# Reshaping a minibinder against a Roseibium DUF3124 protein

The target is a DUF3124 domain-containing protein from Roseibium, possibly a single domain of it. The site combines strands bearing aromatic, aliphatic and charged side chains with glycine-containing loops.

Target sequence: MFKSLSGLFFSLAVLWTAAASAQDVTEKVLGETIYVPAYSRIFSYPNRSDLLATTLAVHNVDPDTTLTLTRVDYHGEDGKLLRSLLEAPFELAPLQSKTVLIPINDTSGGVGANFIVVWTAGKPTLGPIAEAIMTSGSGGPGPSFTSRGRVIARQQAE

Starting minibinder, 66 residues: SQEEMEAHTDHELGVLKNNVRYSIEEGDFELARLLVDLMKDIAINDEQLQAALAVEREYDAAYAAQ

Backbone model:
Amino acid sequence: MFKSLSGLFFSLAVLWTAAASAQDVTEKVLGETIYVPAYSRIFSYPNRSDLLATTLAVHNVDPDTTLTLTRVDYHGEDGKLLRSLLEAPFELAPLQSKTVLIPINDTSGGVGANFIVVWTAGKPTLGPIAEAIMTSGSGGPGPSFTSRGRVIARQQAE
Amino acid sequence: SQEEMEAHTDHELGVLKNNVRYSIEEGDFELARLLVDLMKDIAINDEQLQAALAVEREYDAAYAAQ
Repeated sequence: MFKSLSGLFFSLAVLWTAAASAQDVTEKVLGETIYVPAYSRIFSYPNRSDLLATTLAVHNVDPDTTLTLTRVDYHGEDGKLLRSLLEAPFELAPLQSKTVLIPINDTSGGVGANFIVVWTAGKPTLGPIAEAIMTSGSGGPGPSFTSRGRVIARQQAE
Repeated sequence: SQEEMEAHTDHELGVLKNNVRYSIEEGDFELARLLVDLMKDIAINDEQLQAALAVEREYDAAYAAQ
């Protein structure tokens, strides 16, 4: 295959990937359970770790439908519930985001923290994007990265 | 690399195992089931799948005993 045909294959691969992603993204459902890995620290050297602040962001990507967050729980690496982050069900309006901060001085989550996010809707809606954003302290260059949530259950629309 | 993916998955399976056990202890068998299923889904080698299946057996026993 010539190099110009390699460019064509790249375009075809992008279209194929986009079609698969669009099909997954455009499915409307009545609820999900989402698992979001998070990190309150990471190892940078033997016998050294860096503390991280963690921001959970949940984005309602549906332009028309309100969804209700019913559970946002923060678990530590030992599996224990550290915080229940909702006092009551929270309505997330179309295109609205909700954020929650685990501050850098909260080290309880360890290297394997996570969030459990559960939502429901009264009619079929696009599932929200949930992600954790980890940032290091202000003392110089340090890690900054994201962790994308993973849907582990769906309530299908009939 | 494959080795890096396997090492990362080993860590995630360890975290998920702890979450399954905590969920069982709290009586949240619905979440525990979902987390067991996630463990089986993310496994990328036979050793990891066997680790996930071992946790599934713990779940099954606990579910039957309730």

Every structure and outcome here is a computed prediction, untested by experiment.

## L to R at position 16

Binder L16, in helix 1, rests against target Y35. Would skipping an arginine here mean missing a better binder?

No, predicted binding falls steeply, and the mutant finds no reliable placement. A charge probably fits poorly where leucine covers the ring.

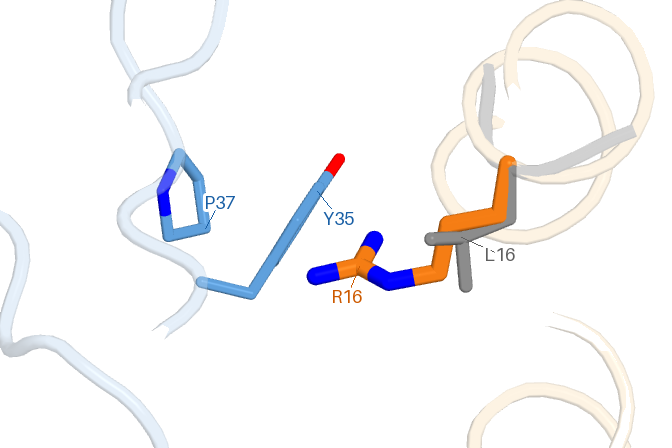
L to R at position 16 near target Y35 and P37, with the old side chain gray, the new one orange and target residues blue. Each close-up shows one of several predicted models, with close polar atoms joined by dashes; only those that persist from model to model count as bonds in the text.

## L to A at position 16, N to F at 18, L to A at 34

Binder L16 touches target Y35, N18 hydrogen-bonds to the target's E77 backbone and touches its D78, and L34 meets target T33, I152 and A153. Are these substitutions likely to strengthen binding?

No, they are predicted to weaken it greatly, leaving no convincing complex. Lost packing and a lost hydrogen bond could both contribute.

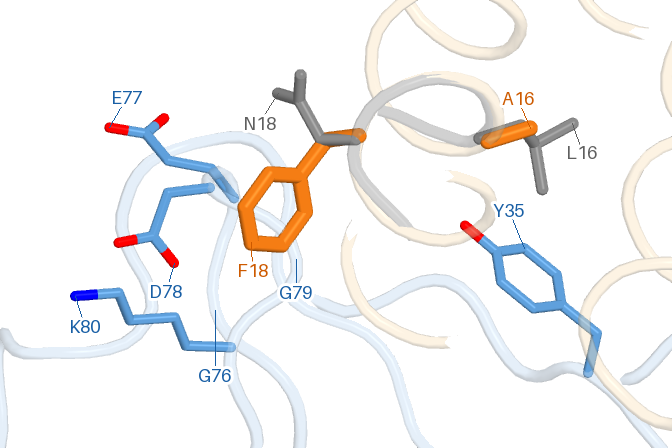
N to F at position 18 and L to A at 16, near target Y35, E77 and D78.

## L to K at position 16

Lysine replaces the binder leucine lying against target Y35. Does it raise binding?

It doesn't; modelled binding drops sharply, with no dependable arrangement. As with arginine, charge seems unwelcome here.

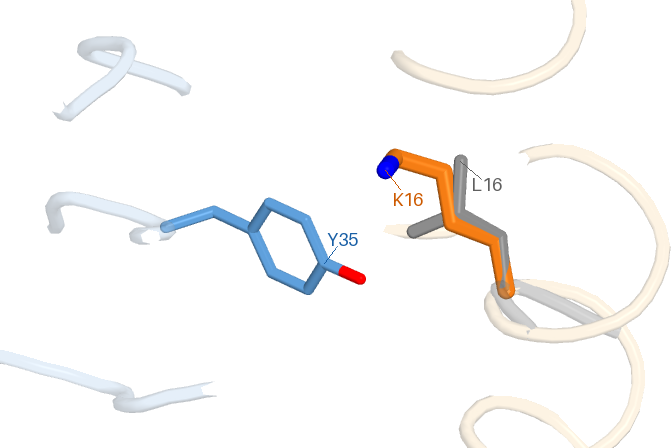
L to K at position 16, beside target Y35.

## H to F at position 8, L to A at 34

Binder H8 only grazes target Y39, while binder L34 sits against target T33, I152 and A153. Would binding suffer?

Yes, it is predicted to suffer badly. The mutant cannot be placed reliably, so its contacts cannot tell us whether one substitution or the pairing is responsible.

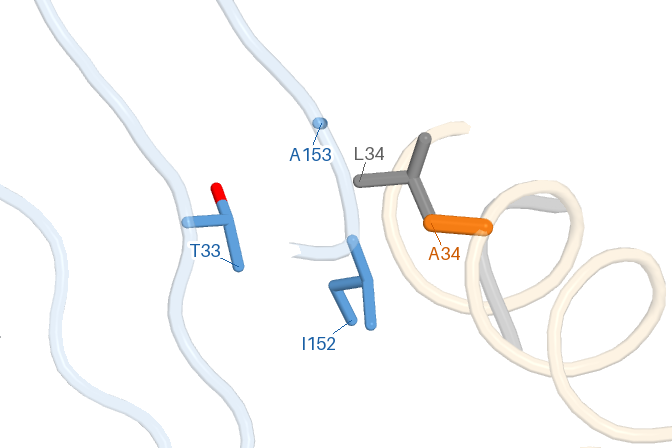
L to A at position 34, near target T33, I152 and A153.

## E to M at position 12, N to Q at 18, L to I at 34

Binder E12 hydrogen-bonds to target Y39, N18 holds the target's E77–D78 loop, and L34 touches target T33, I152 and A153. What happens to complex formation?

It is predicted to be strongly disfavoured, with no clear binding geometry. Methionine cannot replace glutamate's hydrogen bond, and the longer glutamine may misalign with the loop.

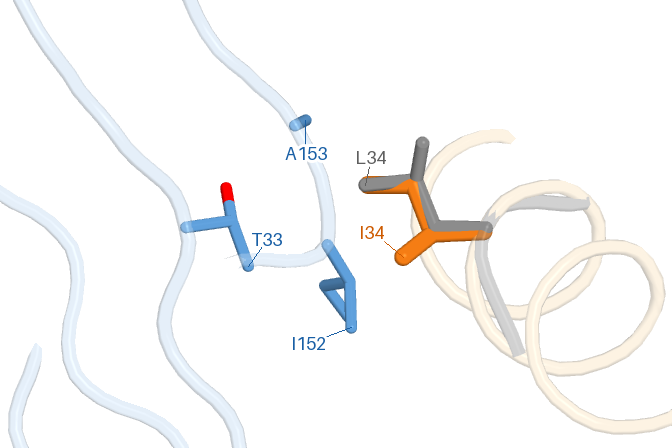
L to I at position 34, near target T33, I152 and A153.

## L to N at position 35

Binder L35, in helix 2, also leans on target Y35. Would swapping in asparagine be an upgrade?

No, it is a large predicted downgrade, without a trustworthy placement. A short polar amide probably covers the ring poorly. The starting sequence remains the best design so far.

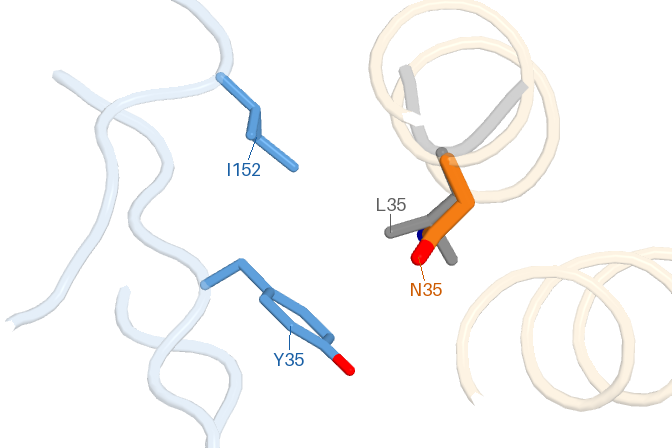
L to N at binder position 35, near target Y35 and I152.

## H to F at position 8, L to F at 38

Binder H8 brushes target Y39, and binder L38 contacts target Y35, R150 and I152. Would dropping this mutant mean missing a better binder?

Yes, it is predicted to bind better, and both substitutions carry forward. Binder F8 meets target F9, L12, A13 and W16, while binder F38 keeps leucine's partners and adds target W16. Binder E4 also gains target L8 and L12, and binder H11 gains target F9. The rings plausibly extend the nonpolar interface, though neither can take sole credit.

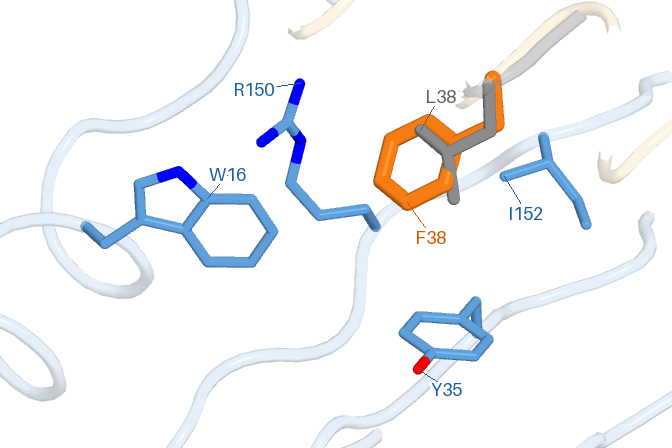
L to F at position 38, among target W16, Y35, R150 and I152.

## D to E at position 28, L to V at 31

The binder's loop residue D28 forms a salt bridge with target R71, and its L31 touches target I116. Is this pair likely to strengthen binding?

No, computed binding is far weaker than for the best design so far, and the placement is uncertain. Glutamate may overshoot the salt bridge, or valine fall short of target I116.

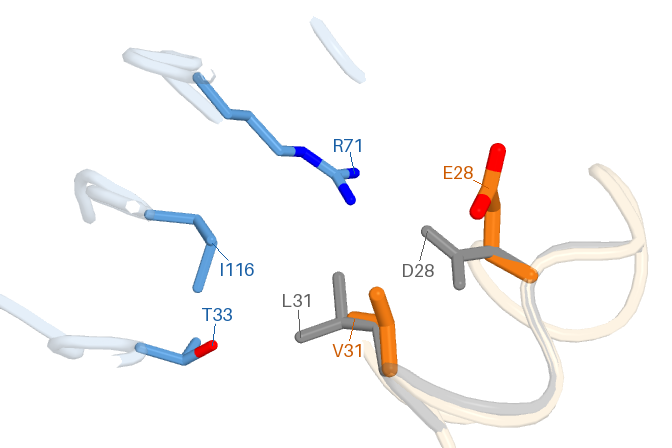
D to E at position 28 and L to V at 31, near target T33, R71 and I116.

## H to L at position 11, V to T at 15, L to W at 31

Binder H11 touches target F9 and V111, V15 lies on target G112, and L31 meets target I116. Do these substitutions raise binding?

They don't; predicted binding plunges, and no credible complex emerges. Tryptophan may be too bulky, while threonine adds polarity at a close contact.

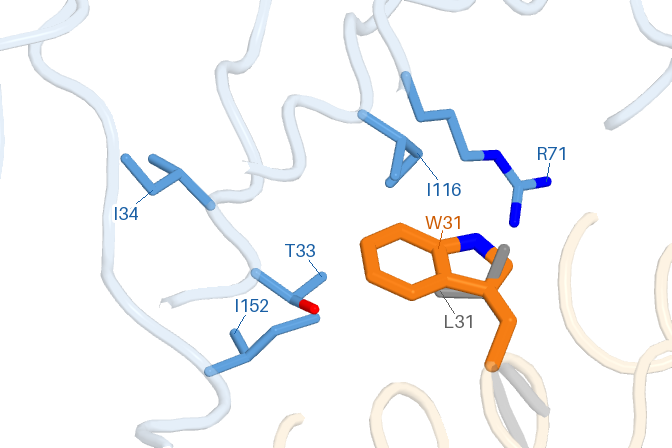
L to W at position 31, near target T33, R71, I116 and I152.

## E to W at position 4, L to H at 16, Y to H at 22

Binder E4 touches target L8 and L12, L16 meets target Y35, and Y22 spans target H75, G79, K80 and L81. Would binding suffer?

Yes, severely in the prediction, with no reliable placement. Both histidines offer less nonpolar surface, which may matter, but the tryptophan's effect cannot be separated out.

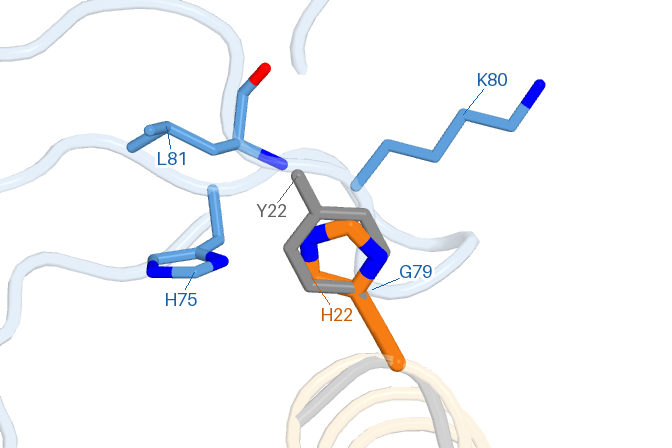
Y to H at position 22, near target H75, G79, K80 and L81.

## V to Y at position 15, N to L at 18, L to Y at 31

Binder V15 contacts target G112, N18 bonds to the target's E77 backbone, and L31 contacts target I116. How does complex formation respond?

It is predicted to be heavily disfavoured, and the geometry is unresolved. The tyrosines may crowd the interface, and leucine's side chain cannot hydrogen-bond.

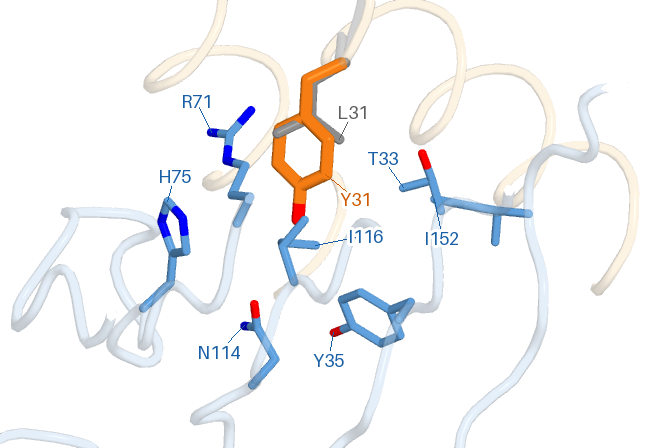
L to Y at position 31, near target T33, Y35, R71 and I116.

## I to V at position 42

Binder I42, in helix 2, touches target W16. Would valine be an upgrade?

Yes, it is a predicted upgrade and joins the best design so far. Valine still touches target W16. However, binder E4 loses target L12, binder L35 loses target Y35, and binder D41 loses its salt bridge to target R150. These contacts do not explain the gain.

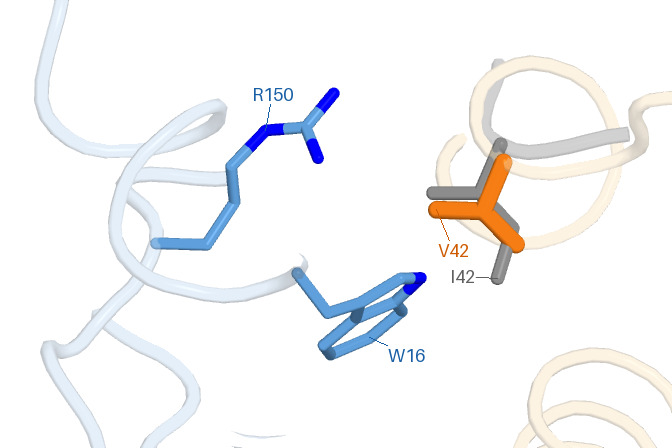
I to V at position 42, near target W16 and R150.

## H to R at position 11, E to K at 12

Binder H11 contacts target F9 and V111, while binder E12 touches target W16 and hydrogen-bonds to target Y39. Would omitting this mutant mean missing a better binder?

No, expected binding declines drastically, with no convincing arrangement. Two positive side chains may sit poorly against these largely nonpolar partners.

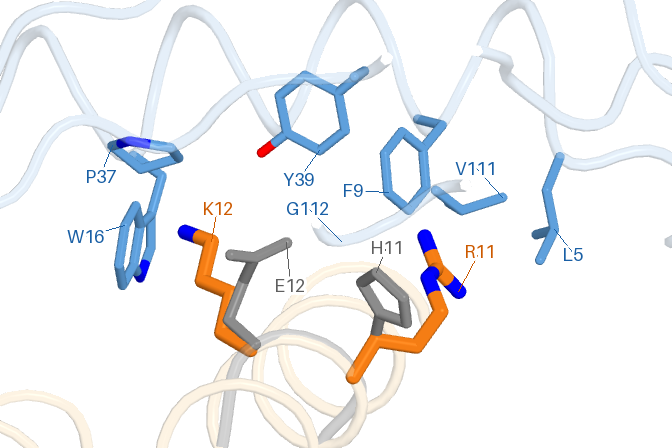
H to R at position 11 and E to K at 12, near target F9, W16, Y39 and V111.

## E to W at position 12, L to N at 34

Binder E12 engages target W16 and Y39, and binder L34 covers target T33, I152 and A153. Is stronger binding likely?

No, it is predicted to be much weaker. Binder W12 meets target Y35, P37, Y39 and G112, while N34 keeps only target I152 and A153. Binder V15 gains target E77, and binder L35 gains target Y35 and I152. The extra packing may not repay a lost hydrogen bond and an amide against nonpolar residues.

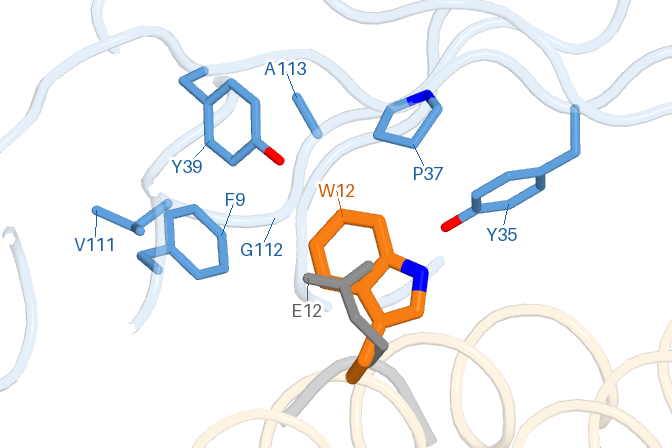
E to W at position 12, near target Y35, P37, Y39 and G112.

## H to F at position 11

Binder H11 rests on target F9 and V111. Does phenylalanine raise binding?

It doesn't; it greatly lowers modelled binding. Binder F11 touches target V111 and G112, and binder E12 trades its hydrogen bond with target Y39 for a salt bridge with target R150. Helix 1 may shift, but the size of the loss is unexplained.

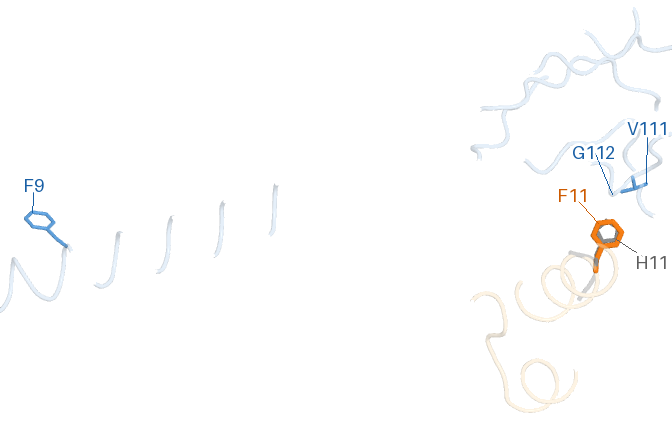
H to F at position 11, near target F9, V111 and G112.

## M to R at position 5, N to L at 19, L to A at 34

Binder M5 touches target L12, N19 hydrogen-bonds to target N114, and L34 meets target T33, I152 and A153. Would binding suffer?

No, it is predicted to improve, and all three substitutions are kept. Binder L19 nestles among target Y35, H75, G79 and I116. Binder R5 has no consistent partner, and A34 retains target I152. Binder L35 gains target I152, while E12 loses its bond to target Y39. Leucine's broad packing may drive the gain, but no mutant isolates it.

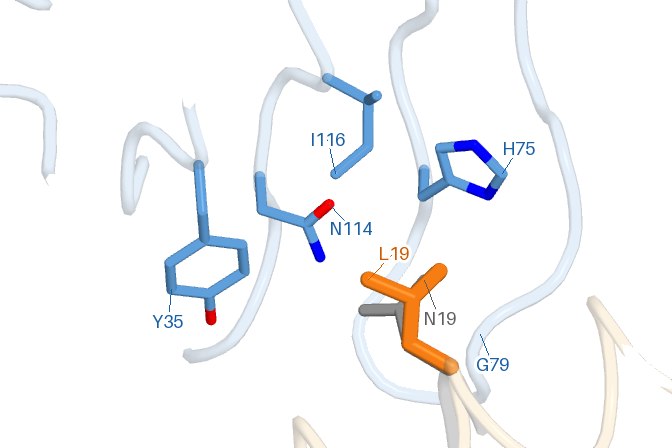
N to L at position 19, among target Y35, H75, G79, N114 and I116.

## What this target wants from a binder

The best design overall carries R5, F8, L19, A34, F38 and V42. It is predicted to bind far better than the start, with a confidently modelled interface.

Final sequence: SQEEREAFTDHELGVLKNLVRYSIEEGDFELARALVDFMKDVAINDEQLQAALAVEREYDAAYAAQ

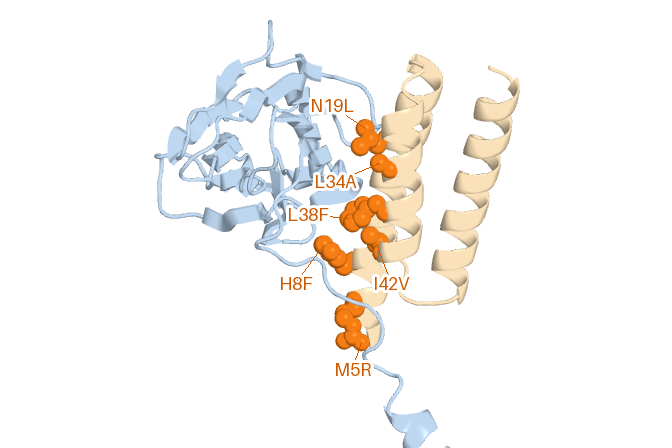
The final complex, with the target pale blue, the binder pale orange and side chains that differ from the start as orange spheres.

The predictions favour a nonpolar core over target Y35, I116 and I152: binder leucines at 16, 19, 31 and 35, with phenylalanine at 38. Alanine suffices at 34 in the final combination, although it also appears in mutants that fare badly. Binder F8 and V42 arrive with predicted gains, yet neither is among the final interface contacts.

Around that core, the favoured binder keeps a compact V15 against target G112 and an aromatic Y22 across target H75 and G79–L81. Its polar anchors are N18 to the target's E77 backbone, D28 to target R71, and E12 to target R150.

The clearest things to avoid, by prediction, are positive charge at binder position 16, asparagine at 35 and phenylalanine at 11. Resizing position 31 or replacing 12 or 18 also looks risky, though that evidence comes only from combined substitutions.